The target is glycosyl transferase group 1 from Oscillochloris.

Target sequence: MTINGNSRLADRKIYQQEVFARLRMTGAEIDEVVISAADLPSQRAASTMLEVRINPRRYDVLLVDALACAAVAPWLDRWHAQRPLVVFYHALPRVTQAAQDAQDLTWDAPLLRADWFITLNMAERDGLVARGVPRERIMLAPAGSDSDSEQPSWDDTSDRVANALGAAIMARLVHAERKGGADAWNRPRSL

Starting binder: MRVVIILEDMTREFLREFAERARRVLDGEEDDEEIEDYFEYFYRQYGVTLDELRARTRAYLARR

A model of the two together, with the target as the first chain:
């Protein structure tokens, strides 16, 4: 737990670096698309470019940072129809009331239809539950630690993230089998 | 496993400022054409109108 509020953005970047590196080491092929939008026209431009750059069929799962909600929202229904969607709430320690009010004004609401969610702490998880997200669709994956055995290691945290991605994929496969049972028997069996 | 990860590098200060401007527009305290244009563009694809956003905001504020 940090007491220092001025490290909030740095803590998020560290989380991303540690987790994504470990996912790659276990064999995940990760494409990172980073949106750097400092104003509303830049957000619109970024959103337009995402339509061109993202072909959901190239991936097994899409992982979206909750902060990217404005840029991704126009495409979410199209992408979600094709591949599982997981939302990554990179919660920082203690947010100001204004930042919490922004989230509570529901401008990230389009993301709540995702298959799975990842939160860094119980407060974010409880907030999603209060907004109607089933608790079983939320993976708690707190920031890791290199030093204290009482905190999760970065390996443990990365495993939880990987498990959420896998759960989203598996849930879609199970759902597809229930709807299309006859089609499922024609699947290729060899590898 | 093949994953695309879409990240936003927007600062939290920008997000806080945007959210407060948006709150004032949705709450009816301020006219802000930039915010209204953004909401119209943003929600056009989802079918969520500005009126629906205002209604949701009022319900939220009533619970606070």
């Amino acid at each position: 737990m940090t007491i220092n509020g001025n490290s909030r953005l740095a803590d998020r970047k560290i989380y991303q670096q540690e987790v994504f590196a470990r996912l790659r080491m276990t064999g995940a092929e990760i494409d990172e698309v980073v949106i750097s939008a400092a104003d509303l026209p830049s957000q619109r431009a970024a959103s337009t470019m995402l339509e061109v750059r993202i072909n959901p069929r190239r991936y097994d799962v899409l992982l979206v940072d909750a902060l990217a909600c404005a840029a991704v929202a126009p495409w979410l229904d199209r992408w979600h129809a094709q591949r599982p969607l997981v939302v990554f709430y990179h919660a920082l320690p203690r947010v100001t009331q204004a930042a919490q009010d922004a989230q509570d004004l529901t401008w990230d609401a389009p993301l709540l239809r995702a298959d799975w969610f990842i939160t860094l702490n119980m407060a974010e998880r409880d907030g999603l539950v209060a907004r109607g997200v089933p608790r079983e669709r939320i993976m708690l994956a707190p920031a890791g630690s290199d030093s204290d055995s009482e905190q999760p290691s970065w390996d443990d945290t990365s495993d939880r993230v990987a498990n959420a991605l896998g759960a989203a994929i598996m849930a879609r496969l199970v759902h597809a089998e229930r709807k299309g049972g006859a089609d499922a028997w024609n699947r290729p069996r060899s590898l | 496993m093949r994953v695309v990860i879409i990240l936003e590098d927007m600062t939290r200060e920008f997000l806080r400022e945007f959210a407060e401007r948006a709150r004032r527009v949705l709450d009816g305290e301020e006219d802000d054409e930039e915010i209204e244009d953004y909401f119209e563009y943003f929600y056009r694809q989802y079918g969520v109108t500005l009126d629906e956003l205002r209604a949701r905001t009022r319900a939220y504020l009533a619970r606070r």

None of these binders has been made or tested, so every structure and binding effect is a prediction.

## Variant 1

We begin with I5S and T57V, and the modelled interaction gets much stronger. The starting binder has no reliable placement. Now its S5 rests against target F20 and pairs, backbone to backbone, with target D31 and V33, while V57 only grazes target L105. We cannot credit either replacement alone, and both carry forward.

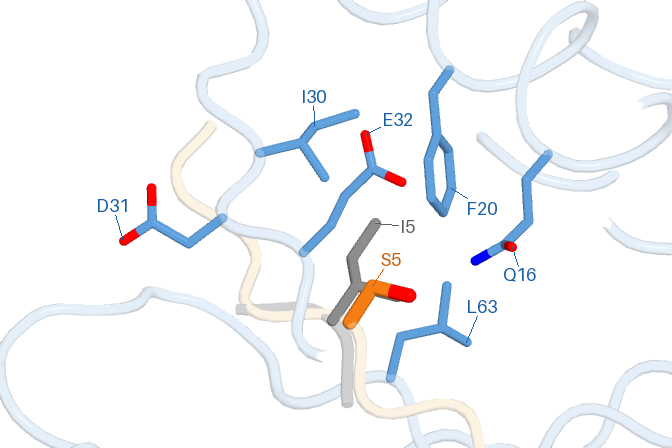
I5S near target F20, I30 and D31, with the old side chain gray, the new one orange and target residues blue. Only one of the repeated predictions is pictured each time, with dashes for its possible hydrogen bonds; the text counts only contacts that most of the models share.

## Variant 2

Adding R21E and R56K makes the modelled interaction much weaker. R21 only brushed target L40, but R56, in the third helix, hydrogen-bonded to the backbone of target D104 and touched target T106. Lysine may not reproduce that bond, though the charge reversal could also matter. The binder loses its defined position, and both arginines stay.

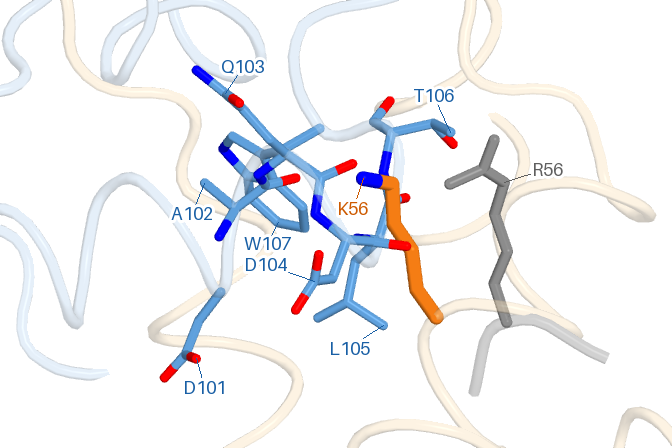
R56K, laid onto the earlier pose, beside target D104 and T106.

## Variant 3

With R2L, L7A, I35L and Y60H, the modelled interaction weakens sharply. In the binder's strand, R2 gripped target R58 through V61, and L7 lay against target R12, Q16 and D65. Binder I35 touched target L40, and Y60 hydrogen-bonded to target D101. Disturbing so much at once may be why no convincing arrangement emerges. We discard all four.

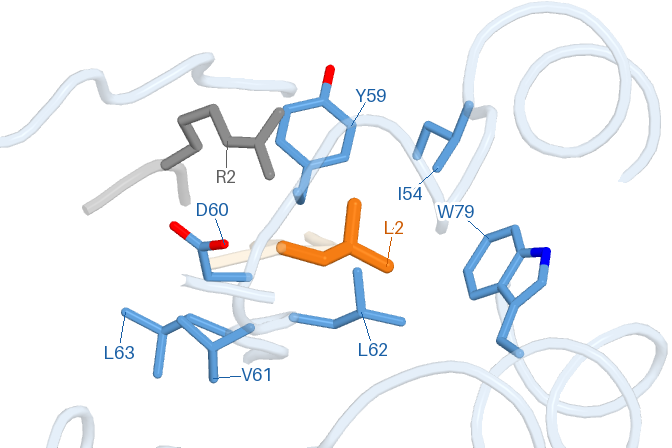
R2L, superimposed on the earlier pose, near target Y59, D60 and V61.

## Variant 4

Next come L7Y and F14T, which strengthen the modelled interaction. Y7 keeps the strand pairing and adds a hydrogen bond to target E32, something leucine's side chain cannot offer. In the first helix, T14 trades phenylalanine's packing around target L40 for a hydrogen bond to the backbone of target V34. The binder shifts, and its E8 forms a salt bridge with target R94. This becomes the best design so far.

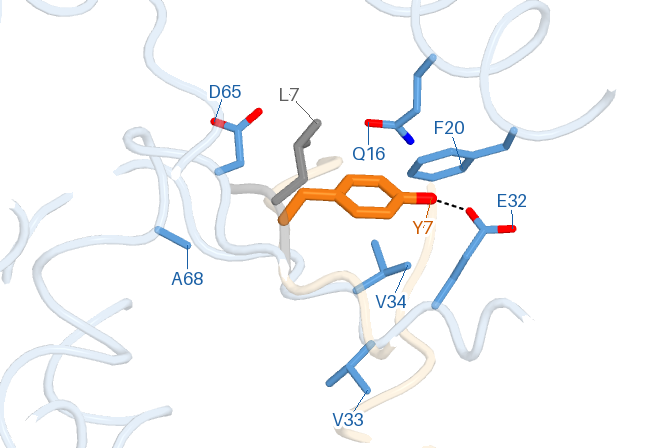
L7Y among target Q16, E32, V34 and D65.

## Variant 5

A19Y and Y46K leave the modelled interaction much weaker. Position 19 meets target M49 either way. Y46, however, lay along target R78 and hydrogen-bonded to target Q82, whereas lysine puts a positive charge near that arginine. Repulsion is a plausible cause, although binder T14 and L15 also lose hydrogen bonds to target V34. Neither replacement stays.

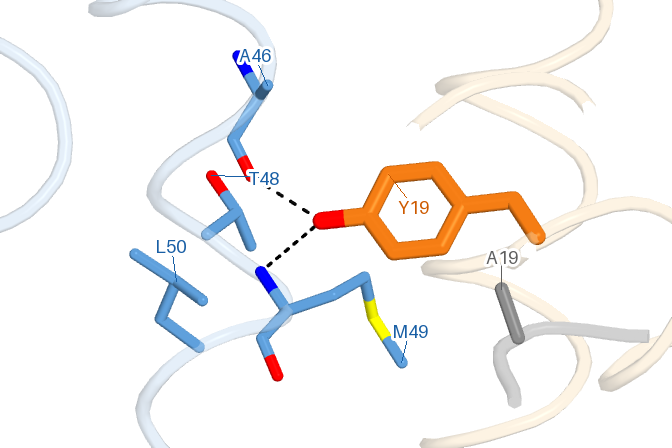
A19Y beside target A46 and M49.

## Variant 6

Combine Y7R, R12L, T14S and Y46I, and the modelled interaction gets far weaker. R7 makes a salt bridge with target E32, but L12 gives one up. S14 no longer holds target V34, and I46 leaves target R78 and Q82 as the binder moves. These losses probably outweigh the gain, so we return to variant 4.

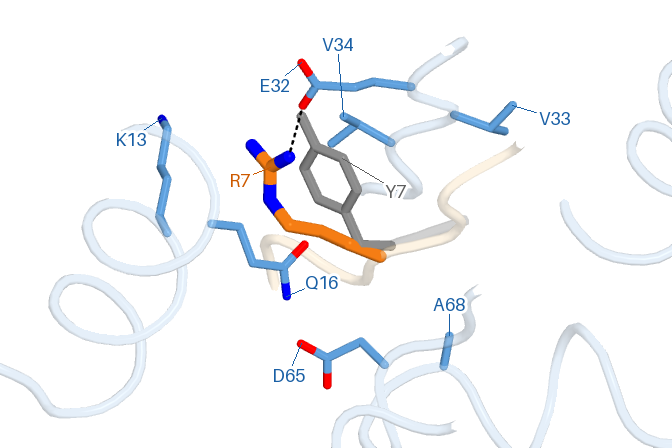
Y7R near target E32, V34 and D65.

## Variant 7

M10E, T11N and F18D give a stronger modelled interaction. F18 lay against target M49, V52 and R53; aspartate keeps only R53, but pairs with its charge. In the loop, E10 gives up methionine's packing on target S36 through A38, and position 11 remains marginal. Meanwhile, binder E8 settles against target I35, A37 and L67. The new salt bridge may contribute, and we keep all three.

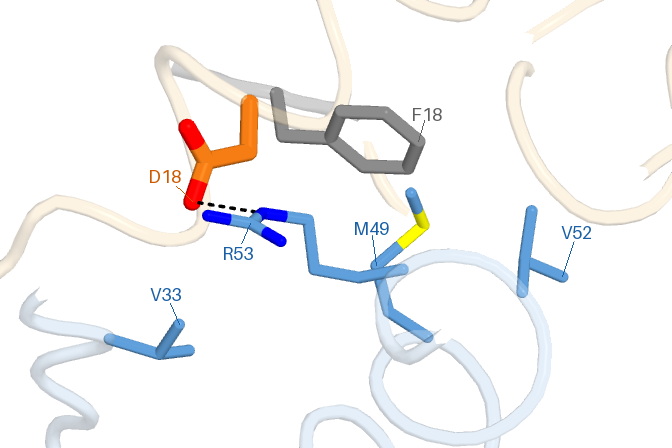
F18D alongside target M49, V52 and R53.

## Variant 8

After A22I, Y38L, V48L and E52D, the modelled interaction grows stronger. L38 still touches target N55 but loses tyrosine's hydrogen bonds to the backbone of target E51 and I54. The other three make little or no contact. The benefit may be indirect, since binder Y41 now reaches target N55 and P56, and F42 reaches target V52. All four carry forward.

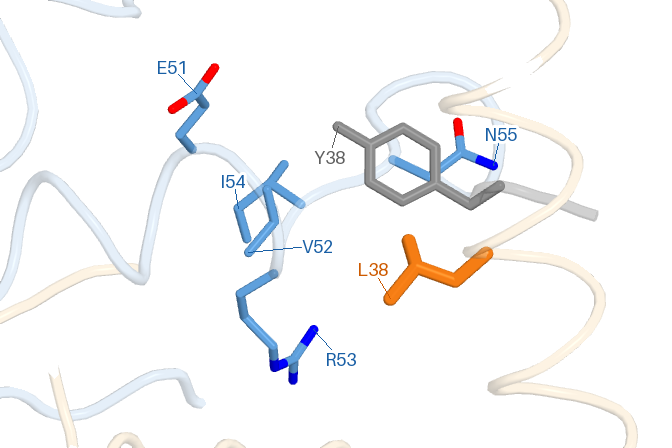
Y38L near target E51, I54 and N55.

## Variant 9

Now take D9N, A19Y and Y60F: the modelled interaction becomes much weaker. Neutral N9 keeps its backbone pairing but loses the salt bridge with target K13. Positions 19 and 60 both leave target M49 as the binder shifts. Lost charge pairing and disturbed helix packing could each be responsible. Variant 8 remains the best design so far.

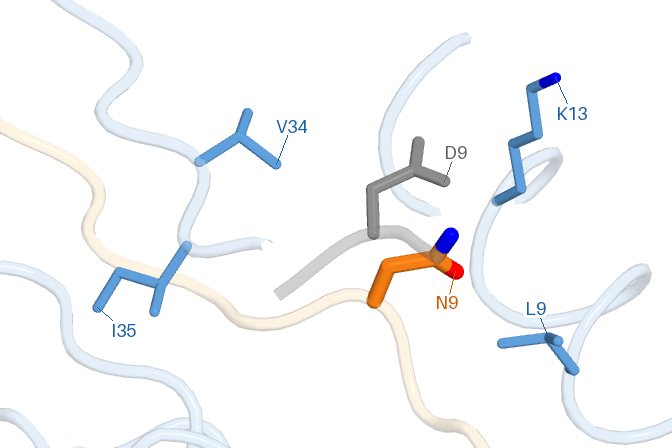
D9N beside target K13 and I35.

## Variant 10

D31E and L53I strengthen the modelled interaction. Their own contacts do not explain why: position 31 has no lasting partner, and position 53 touches target V52 before and after. Elsewhere, binder E8 gains a salt bridge with target R94, and D9 a backbone hydrogen bond with target A37. We keep both replacements.

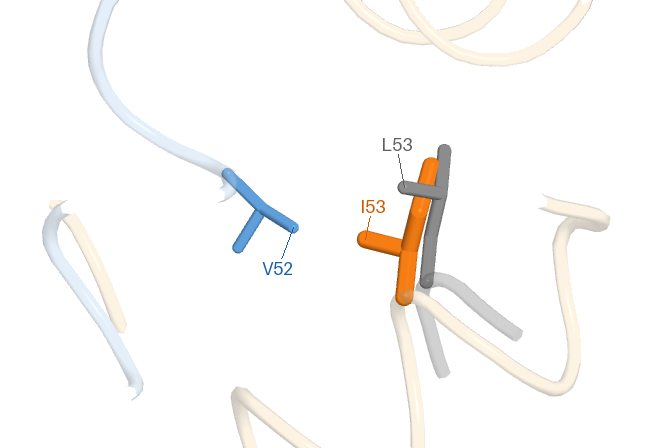
L53I next to target V52.

## Variant 11

With V4Y and Y60I, we get a much weaker modelled interaction. V4 sat in the paired strand against target Y59 and L62, where tyrosine may be too bulky. Y60 covered target A45, A46 and M49, which isoleucine may not reach. The complex becomes uncertain, and we drop both.

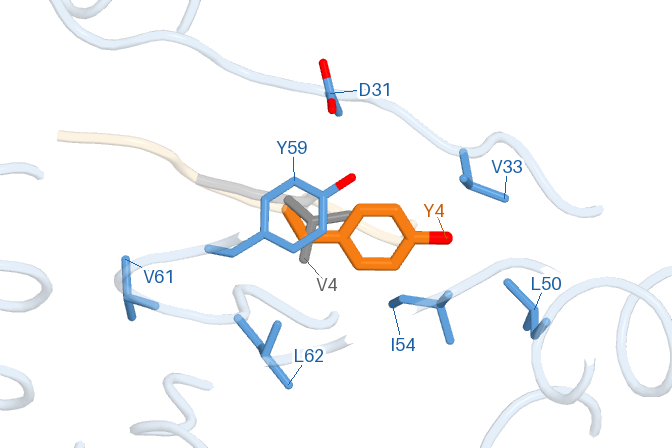
V4Y among target I54, Y59 and L62.

## Variant 12

D9L and R63L weaken the modelled interaction. Position 63 touches target A45 either way. Binder L9 retains the backbone pairing and contacts target K13 and V34, but cannot make aspartate's salt bridge to that lysine. Binder R12 also loses its bridge to target E32. Together with variant 9, this suggests a preference for negative charge at position 9. Neither is kept.

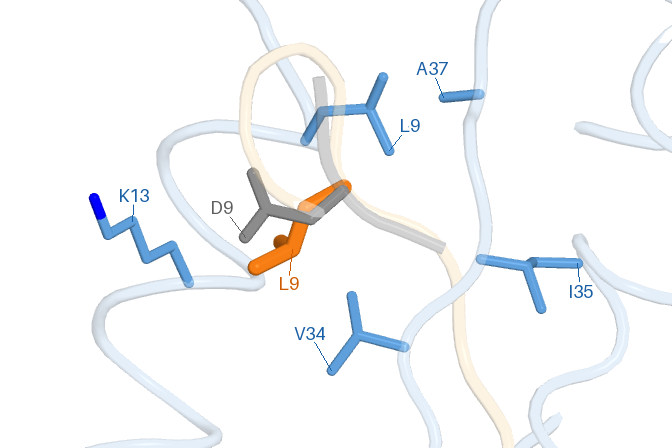
D9L near target K13, V34 and A37.

## Variant 13

Pairing Y7E with Y60I makes the modelled interaction far weaker. Glutamate removes a ring that lay against target E32 and D65, and would put negative charge near both acids. Repulsion seems plausible, but Y60I again removes the ring covering target M49, so the causes are entangled. No dependable placement remains, and we stay with variant 10.

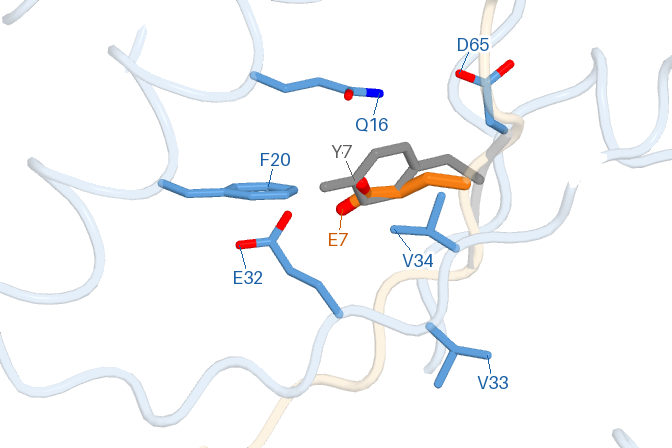
Y7E with target Q16, E32 and D65.

## Variant 14

Under E8Q, E10Q and D18M, the modelled interaction weakens greatly. E8 had salt-bridged to target R94, and D18 to target R53, while E10 touched target N6 and L9. Neutral side chains cannot preserve those bridges, which may explain why the binder's position becomes unclear. The three acids stay.

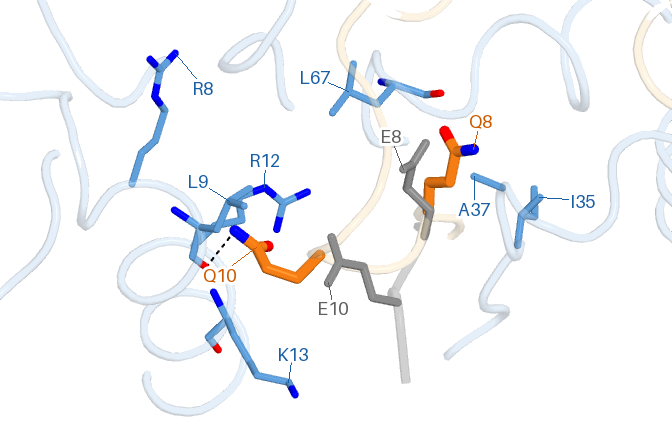
E8Q and E10Q near target L9, I35, A37 and L67.

## Variant 15

S5V, I6V and Y41W produce a weaker modelled interaction. V5 adds contact with target I30 and L63, but the shorter V6 no longer reaches target I54 and W79. W41 loses both tyrosine's contact with target R57 and its hydrogen bond to target Q82. The extra packing apparently fails to compensate, and we set all three aside.

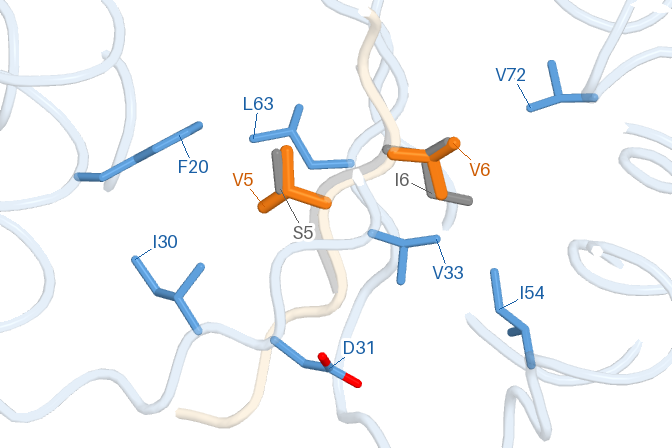
I6V and S5V among target F20, I30, I54 and V72.

## Variant 16

I6A, L15V and E34Q make the modelled interaction much weaker. I6 nestled among target L50, I54, V72 and W79, and L15 against target I35, A46, M49, L50 and R53. E34 only skimmed target R58. Shrinking two hydrophobic side chains probably leaves gaps, though no trustworthy pose is available to check. None carries forward.

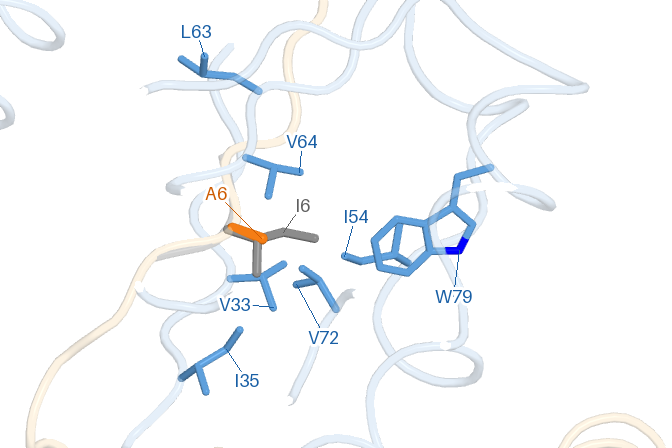
I6A amid target I54, V72 and W79.

## What this target wants

The best design overall is variant 10: MRVVSIYEDENRETLREDAERIRRVLDGEEEDEEIEDLFEYFYRQYGLTLDDIRARVRAYLARR

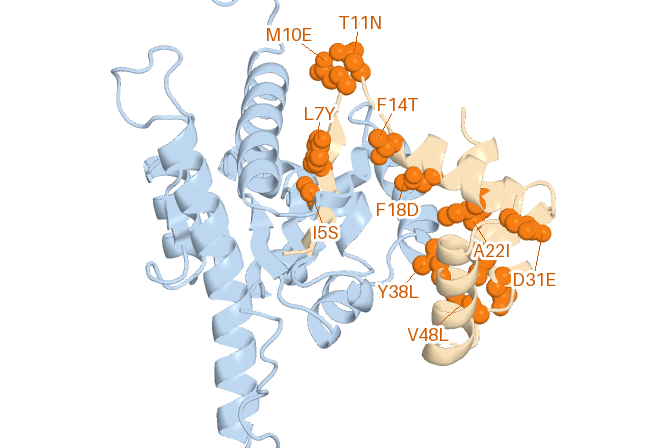
The final complex, with the target pale blue, the binder pale orange and side chains that differ from the start as orange spheres.

The predictions favor a binder strand, residues 2 through 9, that pairs with target E29 through A37 on one side and target D60 through D65 on the other. Along it, they favor compact V4, a large hydrophobic side chain like I6, and Y7, which both packs and hydrogen-bonds to target E32.

Acids at binder positions 8, 9 and 18 complement target R94, K13 and R53, while binder R2 and R12 pair with target D60 and E32. In the helices, the favored design places L15 and Y60 against target M49, with Y41 and Y46 hydrogen-bonding to target Q82.

Because replacements came in groups, each preference is an inference. Still, the predictions argue against shrinking the hydrophobic anchors, enlarging position 4, replacing those tyrosines, neutralizing the paired acids, or putting like charges beside target R78 or E32.